The starting design was a 72-residue helical minibinder against a ribbon-helix-helix protein of the CopG family from the Rhizobium/Agrobacterium group.

Target sequence: MTIELDITPDLAARIDALAARAGVSRSRIIQDALEQGHSIAWQEHFIGKVKAAIEAADRGDFASEAEIDRVLNKYRPG

Starting binder sequence: MSEEKKEEFRKLLLGFASGSVSEEELREFAKENKEEVAAILRQLARAAENDPDDLEPVLQMYSIAMEVKKEQ

The two are predicted to dock like this:
């Protein structure tokens, strides 16, 4: 089943760009926004962080396991 | 990690966050690339440290990567 959407050209272009960057369909981008609540802006920022993390690891710029344990403890109950 | 593996991993992480990639698919990729996956996910967790909206999927992915390292 398909659904037809009438959206602004700017939004359509952002969705197209996300799909190309992520290597997924436009439908997947929209499903993520509707089902997971991930706004288009969030998805744009998240893909950028993923890309930057891969590039940083290539440069040997690592976060230590101890540093990440601190992050995990910050957001755990207890 | 080759450029092809990086592109595959990028797609896999975005798919996991969107719900199109399963935990098992991420786990299988991590088994093949344990140290690189762990390193990248540590960087992603640091990047998400102050953005709580990002943390849930990132922590899930990192937890899977750490399970894979501990199993081996």
């Amino acid at each position: 089943m398909t659904i037809e959407l009438d959206i602004t050209p700017d939004l359509a272009a952002r969705i197209d760009a996300l799909a190309a960057r992520a290597g997924v369909s436009r439908s997947r981008i929209i499903q993520d926004a509707l089902e997971q609540g991930h706004s288009i802006a969030w998805q744009e920022h998240f893909i950028g962080k993923v890309k930057a993390a891969i590039e940083a690891a290539d440069r040997g710029d690592f976060a230590s396991e101890a540093e990440i344990d601190r992050v995990l403890n910050k957001y755990r109950p207890g | 990690m080759s450029e092809e593996k990086k592109e595959e991993f990028r797609k896999l992480l975005l798919g996991f966050a969107s719900g199109s990639v399963s935990e098992e698919e991420l786990r299988e990729f991590a088994k093949e690339n344990k140290e690189e996956v762990a390193a990248i996910l540590r960087q992603l967790a640091r990047a998400a440290e102050n953005d709580p909206d990002d943390l849930e999927p990132v922590l899930q992915m990192y937890s899977i990567a750490m399970e894979v390292k501990k199993e081996q």

All structures and outcomes described here are computed predictions, and none has been checked by experiment.

Binder helix 1 laid L13, L14 and A17 against a nonpolar surface formed by target A22, F46, I47 and V50. Helix 3 ran along the target from K49 to V71, with binder I40, Q43 and L44 beside the stretch around target A53, and binder R42, R46 and E49 forming salt bridges. Helix 4 reached target W42, I68, L72 and Y75. This design served as the first lead.

## Round 1: L55T

L55T, in helix 4, left computed binding about where it was. Leucine and threonine both rested against target Y75, so a smaller, more polar side chain could keep that contact. The edit was not carried forward.

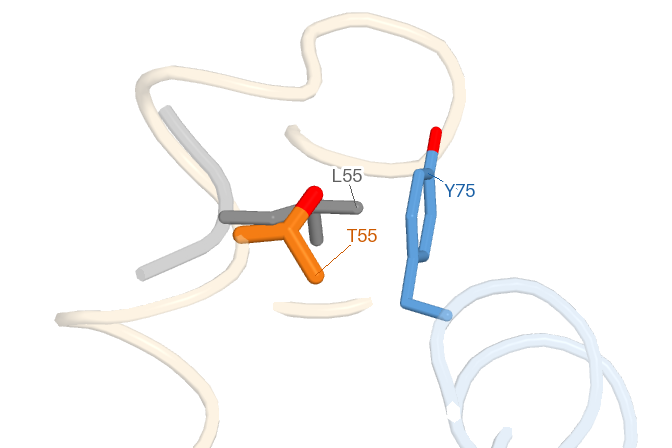
L55T beside target Y75, with the old side chain in gray, the new one in orange and target residues in blue. The close-ups each come from a single predicted structure, whose polar contacts are dashed; the text counts only contacts that most of the models share.

## Round 2: L44I

The helix 3 edit L44I made no appreciable difference to computed binding. Isoleucine kept leucine's contacts with target K49 and V50 and added A53, while binder R10 met target I47 and binder P52 met target Y75. These extra contacts brought no evident benefit, and the current lead stayed.

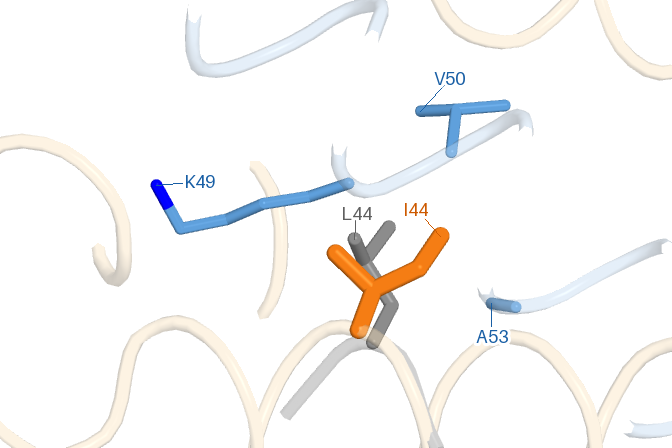
L44I with target K49, V50 and A53.

## Round 3: L44W and K69S

Together, L44W and K69S were computed to be unfavorable. In the current lead, L44 lay against target K49 and V50, and K69 in helix 4 formed a salt bridge with target E65. The variant could not be placed reliably on the target, so its contacts are unknown. Tryptophan may have been too bulky, but its effect cannot be separated from the loss of the lysine. Both edits were dropped.

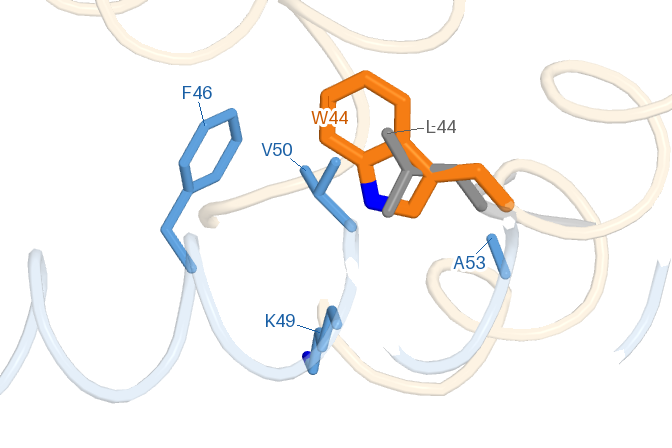
L44W with target F46, K49, V50 and A53.

## Round 4: L13V and L44I

Computed binding held steady with L13V and L44I. In helix 1, valine retained the contact with target V50 and added F46, while I44 touched target V50 and A53 in place of K49 and V50. Farther off, binder Y62 and K69 lost their contacts with target L72 and E65, respectively. The patch seemed to tolerate modest aliphatic swaps, but neither was kept.

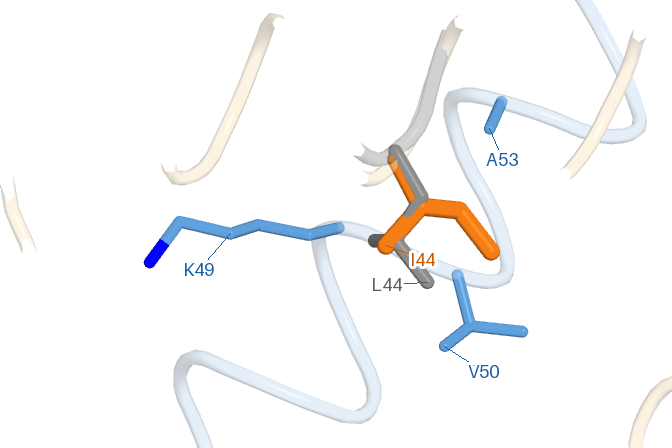
L44I alongside target K49, V50 and A53.

## Round 5: Y62K

With Y62K, computed binding went down. The helix 4 tyrosine had covered target I68 and L72, and the lysine variant gave no dependable binding arrangement. A charged, flexible side chain is plausibly a poor substitute for a ring on this nonpolar surface, although no new contacts were available to confirm that. Tyrosine stayed.

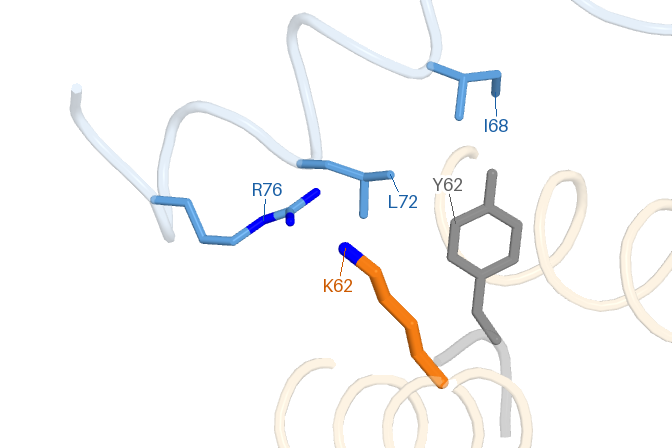
Y62K near target I68, L72 and R76.

## Round 6: Q43N

Computed binding went up with Q43N, which entered the current lead. In helix 3, glutamine had touched target A53, A56 and F62 and hydrogen bonded to the backbone of target D61. Asparagine, shorter by a methylene, stayed against A53 and bonded to the target backbone at A53, D61 and A63. The shorter reach probably placed the amide where it could better satisfy these backbone groups. The gain came despite binder L59 leaving target L72 and binder K69 losing its salt bridge to target E65.

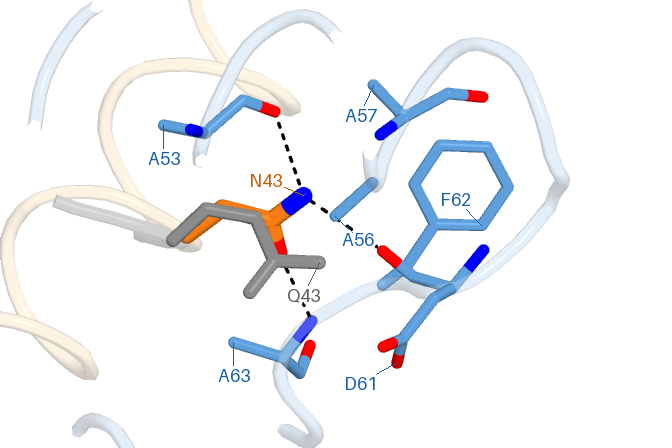
Q43N among target A53, A56, A57, D61, F62 and A63.

## Round 7: R42E

The charge reversal R42E was computed to be roughly neutral. Arginine, in helix 3, had formed a salt bridge with target E65 and hydrogen bonds to the backbone of target A63 and S64. Glutamate kept only the contact with target I68. Those polar interactions may have contributed little overall, as often happens where water competes for them. The current lead kept arginine.

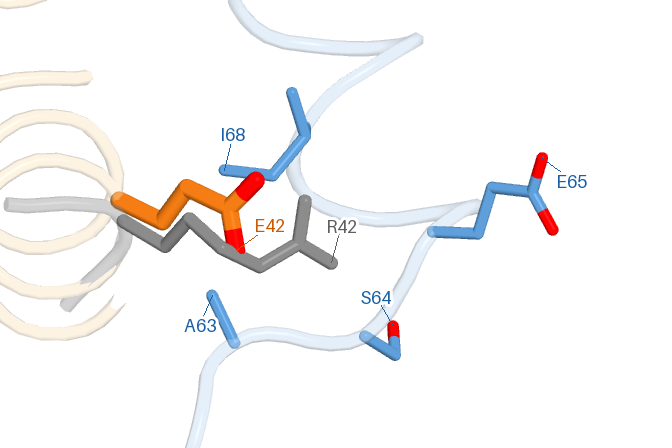
R42E with target A63, S64, E65 and I68.

## Round 8: R10T and L14F

The helix 1 pair R10T and L14F was computed to be favorable, and both edits were carried forward. Leucine had touched target A22, F46 and I47. Phenylalanine gave up F46, kept the others and extended to target V24, R28, I29 and Q43. Position 10 moved from target V50 to A22 and I47, and binder S18 gained a backbone hydrogen bond with target Q36. The ring appeared to fill a broad pocket more completely, though neither edit was tested alone.

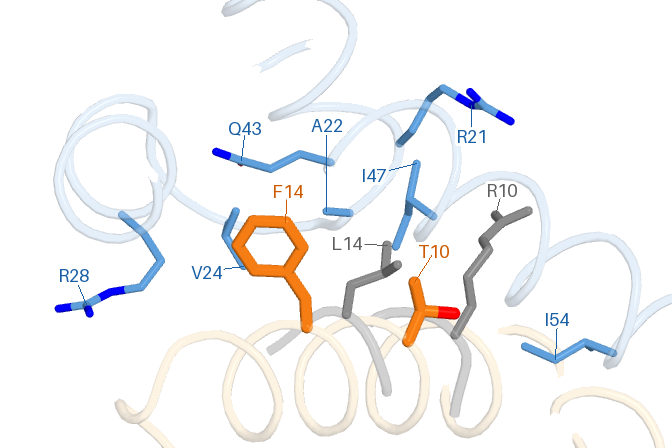
L14F and R10T with target R21, A22, V24, R28, Q43, I47 and I54.

## Round 9: L44K

L44K brought computed binding down and was discarded. Leucine had lain against target K49 and V50, whereas lysine met F46 and V50, and nearby binder A47 lost its contact with target K49. The likely cost was a positive charge in nonpolar surroundings near a target lysine, which fits the earlier tolerance of uncharged isoleucine.

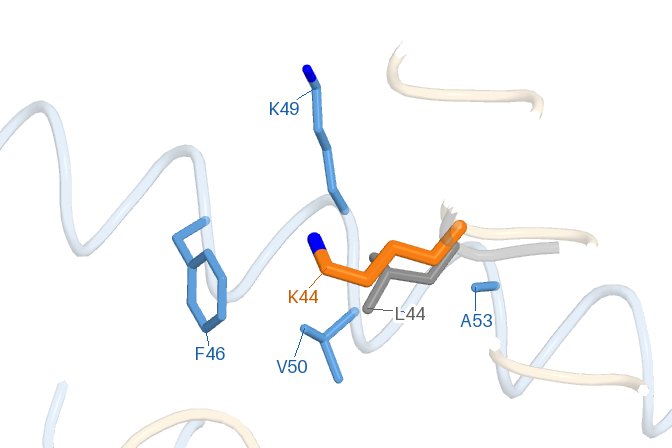
L44K beside target F46, K49, V50 and A53.

## Round 10: A17Y and N50E

When A17Y and N50E were combined, computed binding went down. Alanine in helix 1 had touched only target F46, and tyrosine also reached H38 and W42. In the loop after helix 3, N50 had hydrogen bonded to target K74, but glutamate hardly reached it despite the complementary charge. The bond from binder S18 to target Q36 and the salt bridge from binder R42 to target E65 also disappeared. Either edit could have been responsible, and neither was kept.

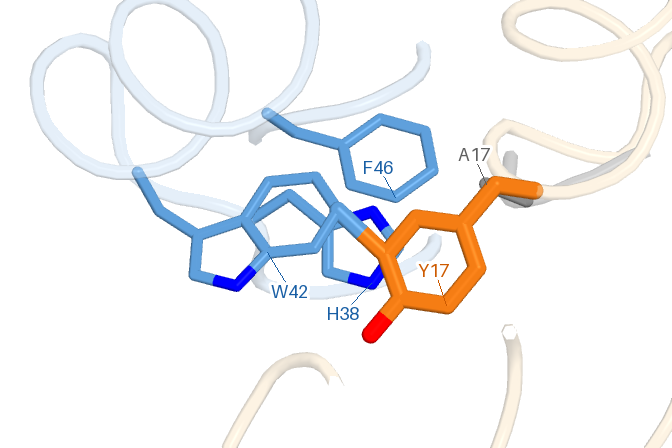
A17Y with target H38, W42 and F46.

## Round 11: L55I

L55I produced no clear shift in computed binding. Isoleucine sat against target Y75 as leucine had, and binder E49 gained a backbone hydrogen bond with target K74. That was not enough to displace the current lead.

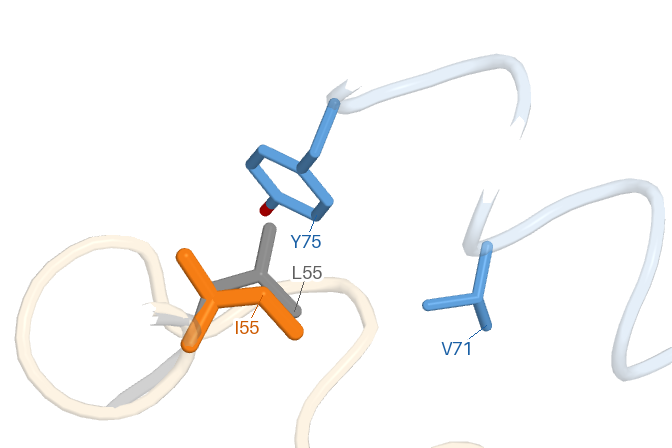
L55I near target V71 and Y75.

## Round 12: N43R

N43R was computed to be unfavorable, so asparagine stayed. Arginine lay against target A53 and A56 but made none of asparagine's hydrogen bonds to the backbone of target A53, D61 and A63. Binder R46 also lost its salt bridge with target D61. Like glutamine, arginine was probably too long to present its polar end to this stretch of backbone.

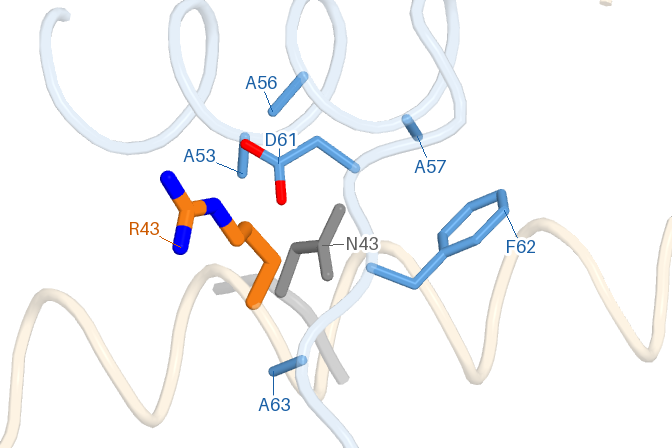
N43R among target A53, A56, A57, D61, F62 and A63.

## Round 13: T10A and N43Q

Computed binding went down for T10A with N43Q, and both were rejected. Threonine had contacted target A22 and I47, while alanine only grazed I47, V50 and I54. Glutamine resumed its original contacts, keeping the backbone bond to target D61 but losing those to A53 and A63. Round 6 suggests that glutamine explains at least part of the decline, leaving the cost of alanine uncertain.

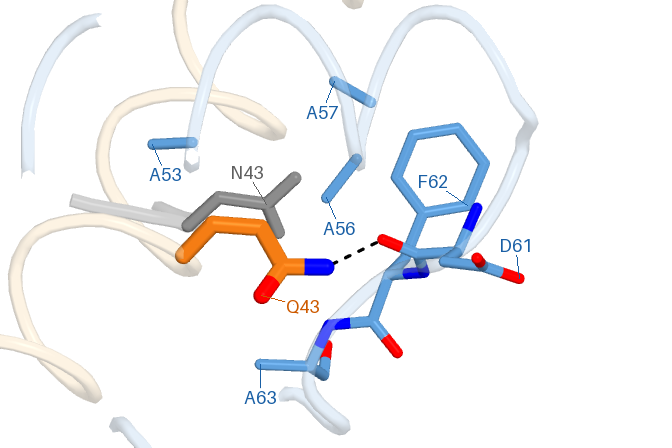
N43Q with target A53, A56, A57, D61, F62 and A63.

## Round 14: A45V and D54S

A45V and D54S together sent computed binding up and joined the current lead. In helix 3, alanine had scarcely reached target I68 and V71, and the larger valine settled against both. In helix 4, aspartate's hydrogen bond to target W42 and salt bridge with target K49 gave way to a simple contact between serine and W42. Binder D53 gained a backbone hydrogen bond with that tryptophan, while binder Y62 left target I68 and L72. Filling the nonpolar gap with valine is a plausible explanation, but the result belongs to the pair.

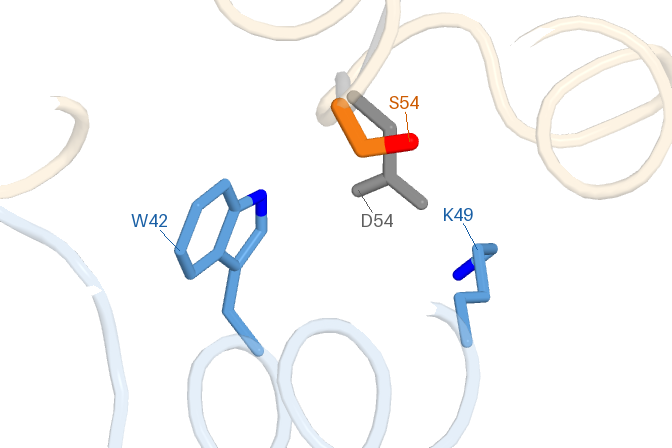
D54S beside target W42 and K49.

## Round 15: K11R and D53S

The combination of K11R and D53S was computed to be favorable and was retained. Lysine in helix 1 had only brushed target A22, G23 and V24, whereas arginine rested on G23. At binder position 53, a backbone hydrogen bond with target W42 was replaced by one from the serine side chain. A small hydroxyl group may suit the edge of the indole ring, though the two edits were not separated.

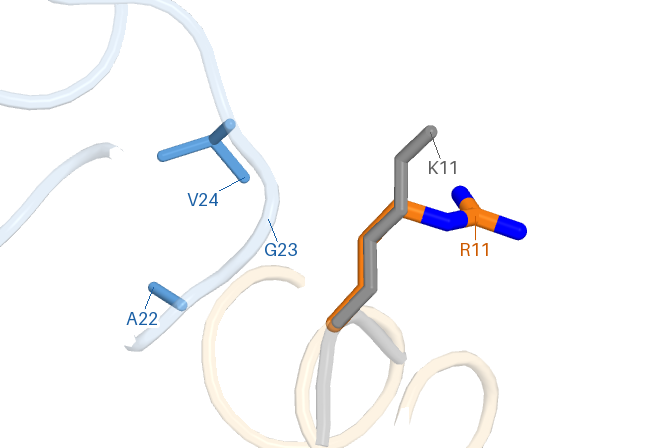
K11R with target A22, G23 and V24.

## Round 16: R42K

After R42K, computed binding was essentially unchanged, and the current lead stood. Lysine preserved the salt bridge with target E65 and the contact with I68, but lost the bond to the backbone of target A63. Arginine, glutamate and lysine all touched I68, suggesting that this position was fairly indifferent to charge.

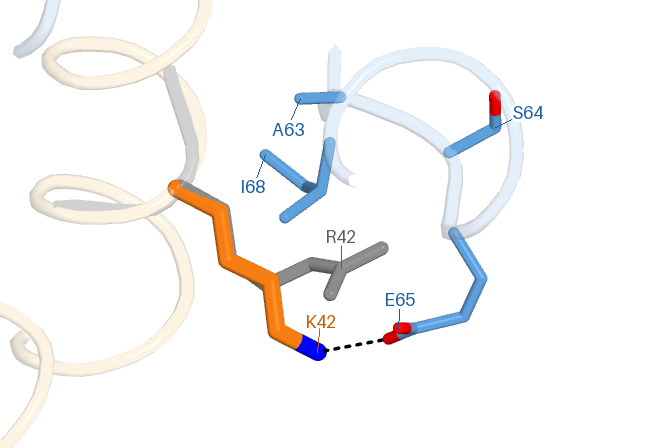
R42K near target A63, S64, E65 and I68.

## Round 17: G19K

G19K, in the loop after helix 1, moved computed binding up and was adopted. Glycine had no consistent contact with the target. Lysine lay against target Q36, although binder S18 lost its backbone hydrogen bond with that residue. No salt bridge appeared, so the gain may reflect added surface contact or a changed loop shape.

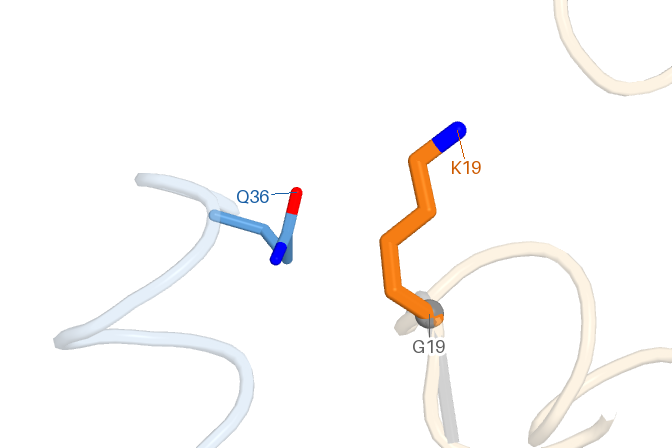
G19K beside target Q36.

## Round 18: L55I

Tried again on the current lead, L55I was computed to be favorable and was kept. Position 55 still touched target Y75, and binder E49 gained the same backbone bond with target K74 as in round 11. This time binder D51 also settled against target K49, and binder S53 added a backbone hydrogen bond with target W42. Isoleucine's own contact does not explain the different outcome. The serines introduced at binder positions 53 and 54 may have changed how the start of helix 4 accommodated it.

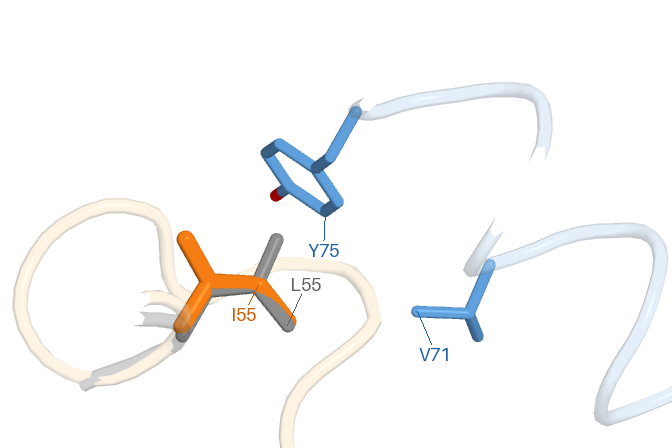
L55I with target V71 and Y75.

## Round 19: R11K and A39S

R11K with A39S left computed binding about level, and neither was adopted. Lysine touched target G23 as arginine had, and serine in helix 3 kept alanine's contact with target F62. This hints that D53S mattered more than K11R in round 15, although A39S could have masked a loss here.

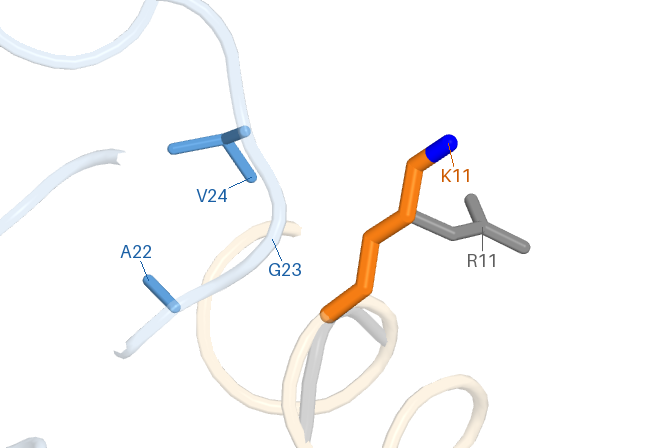
R11K alongside target A22, G23 and V24.

## The final design and what the target favors

The best design was the lead from round 18, carrying R10T, K11R, L14F, G19K, Q43N, A45V, D53S, D54S and L55I. Its computed binding was far above that of the start, and its interface was predicted with confidence.

Final binder sequence: MSEEKKEEFTRLLFGFASKSVSEEELREFAKENKEEVAAILRNLVRAAENDPSSIEPVLQMYSIAMEVKKEQ

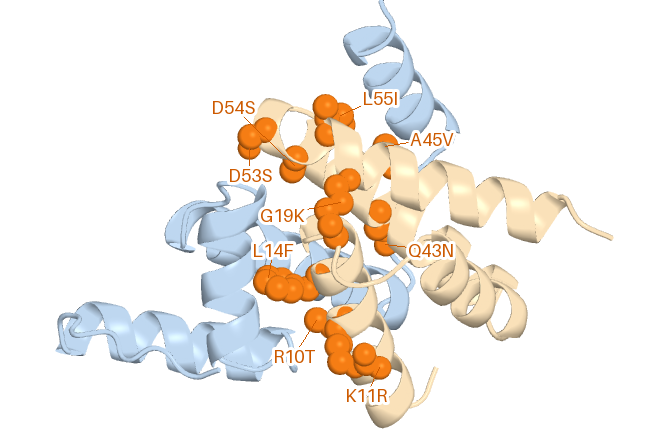
The final complex, with the target in pale blue, the binder in pale orange and side chains that differ from the start as orange spheres.

The predictions favor a binder whose helix 3 offers a short amide at position 43, bonding to the backbone of target A53, D61 and A63. Beside it, they favor leucine or isoleucine at 44 against target V50, and valine at 45 against target I68 and V71. On helix 1, they favor phenylalanine at 14 in the pocket around target A22, V24, I29 and I47, accompanied by threonine at 10. Small polar side chains at 53 and 54 appear to suit target W42. The preferences at 10, 14, 45, 53 and 54 rest on paired edits, whereas single edits support asparagine at 43, lysine at 19 against target Q36 and, in the later background only, isoleucine at 55 against target Y75.

The predictions argue against longer side chains at binder position 43 and against lysine at 44 or in place of the ring at 62. Tryptophan at 44, tyrosine at 17 and glutamate at 50 deserve caution, though each appeared only within an unfavorable pair. Position 42 accepted either charge, and overall the modelled interface appeared to depend more on well-fitted nonpolar side chains and well-placed hydrogen bonds to the target backbone than on salt bridges.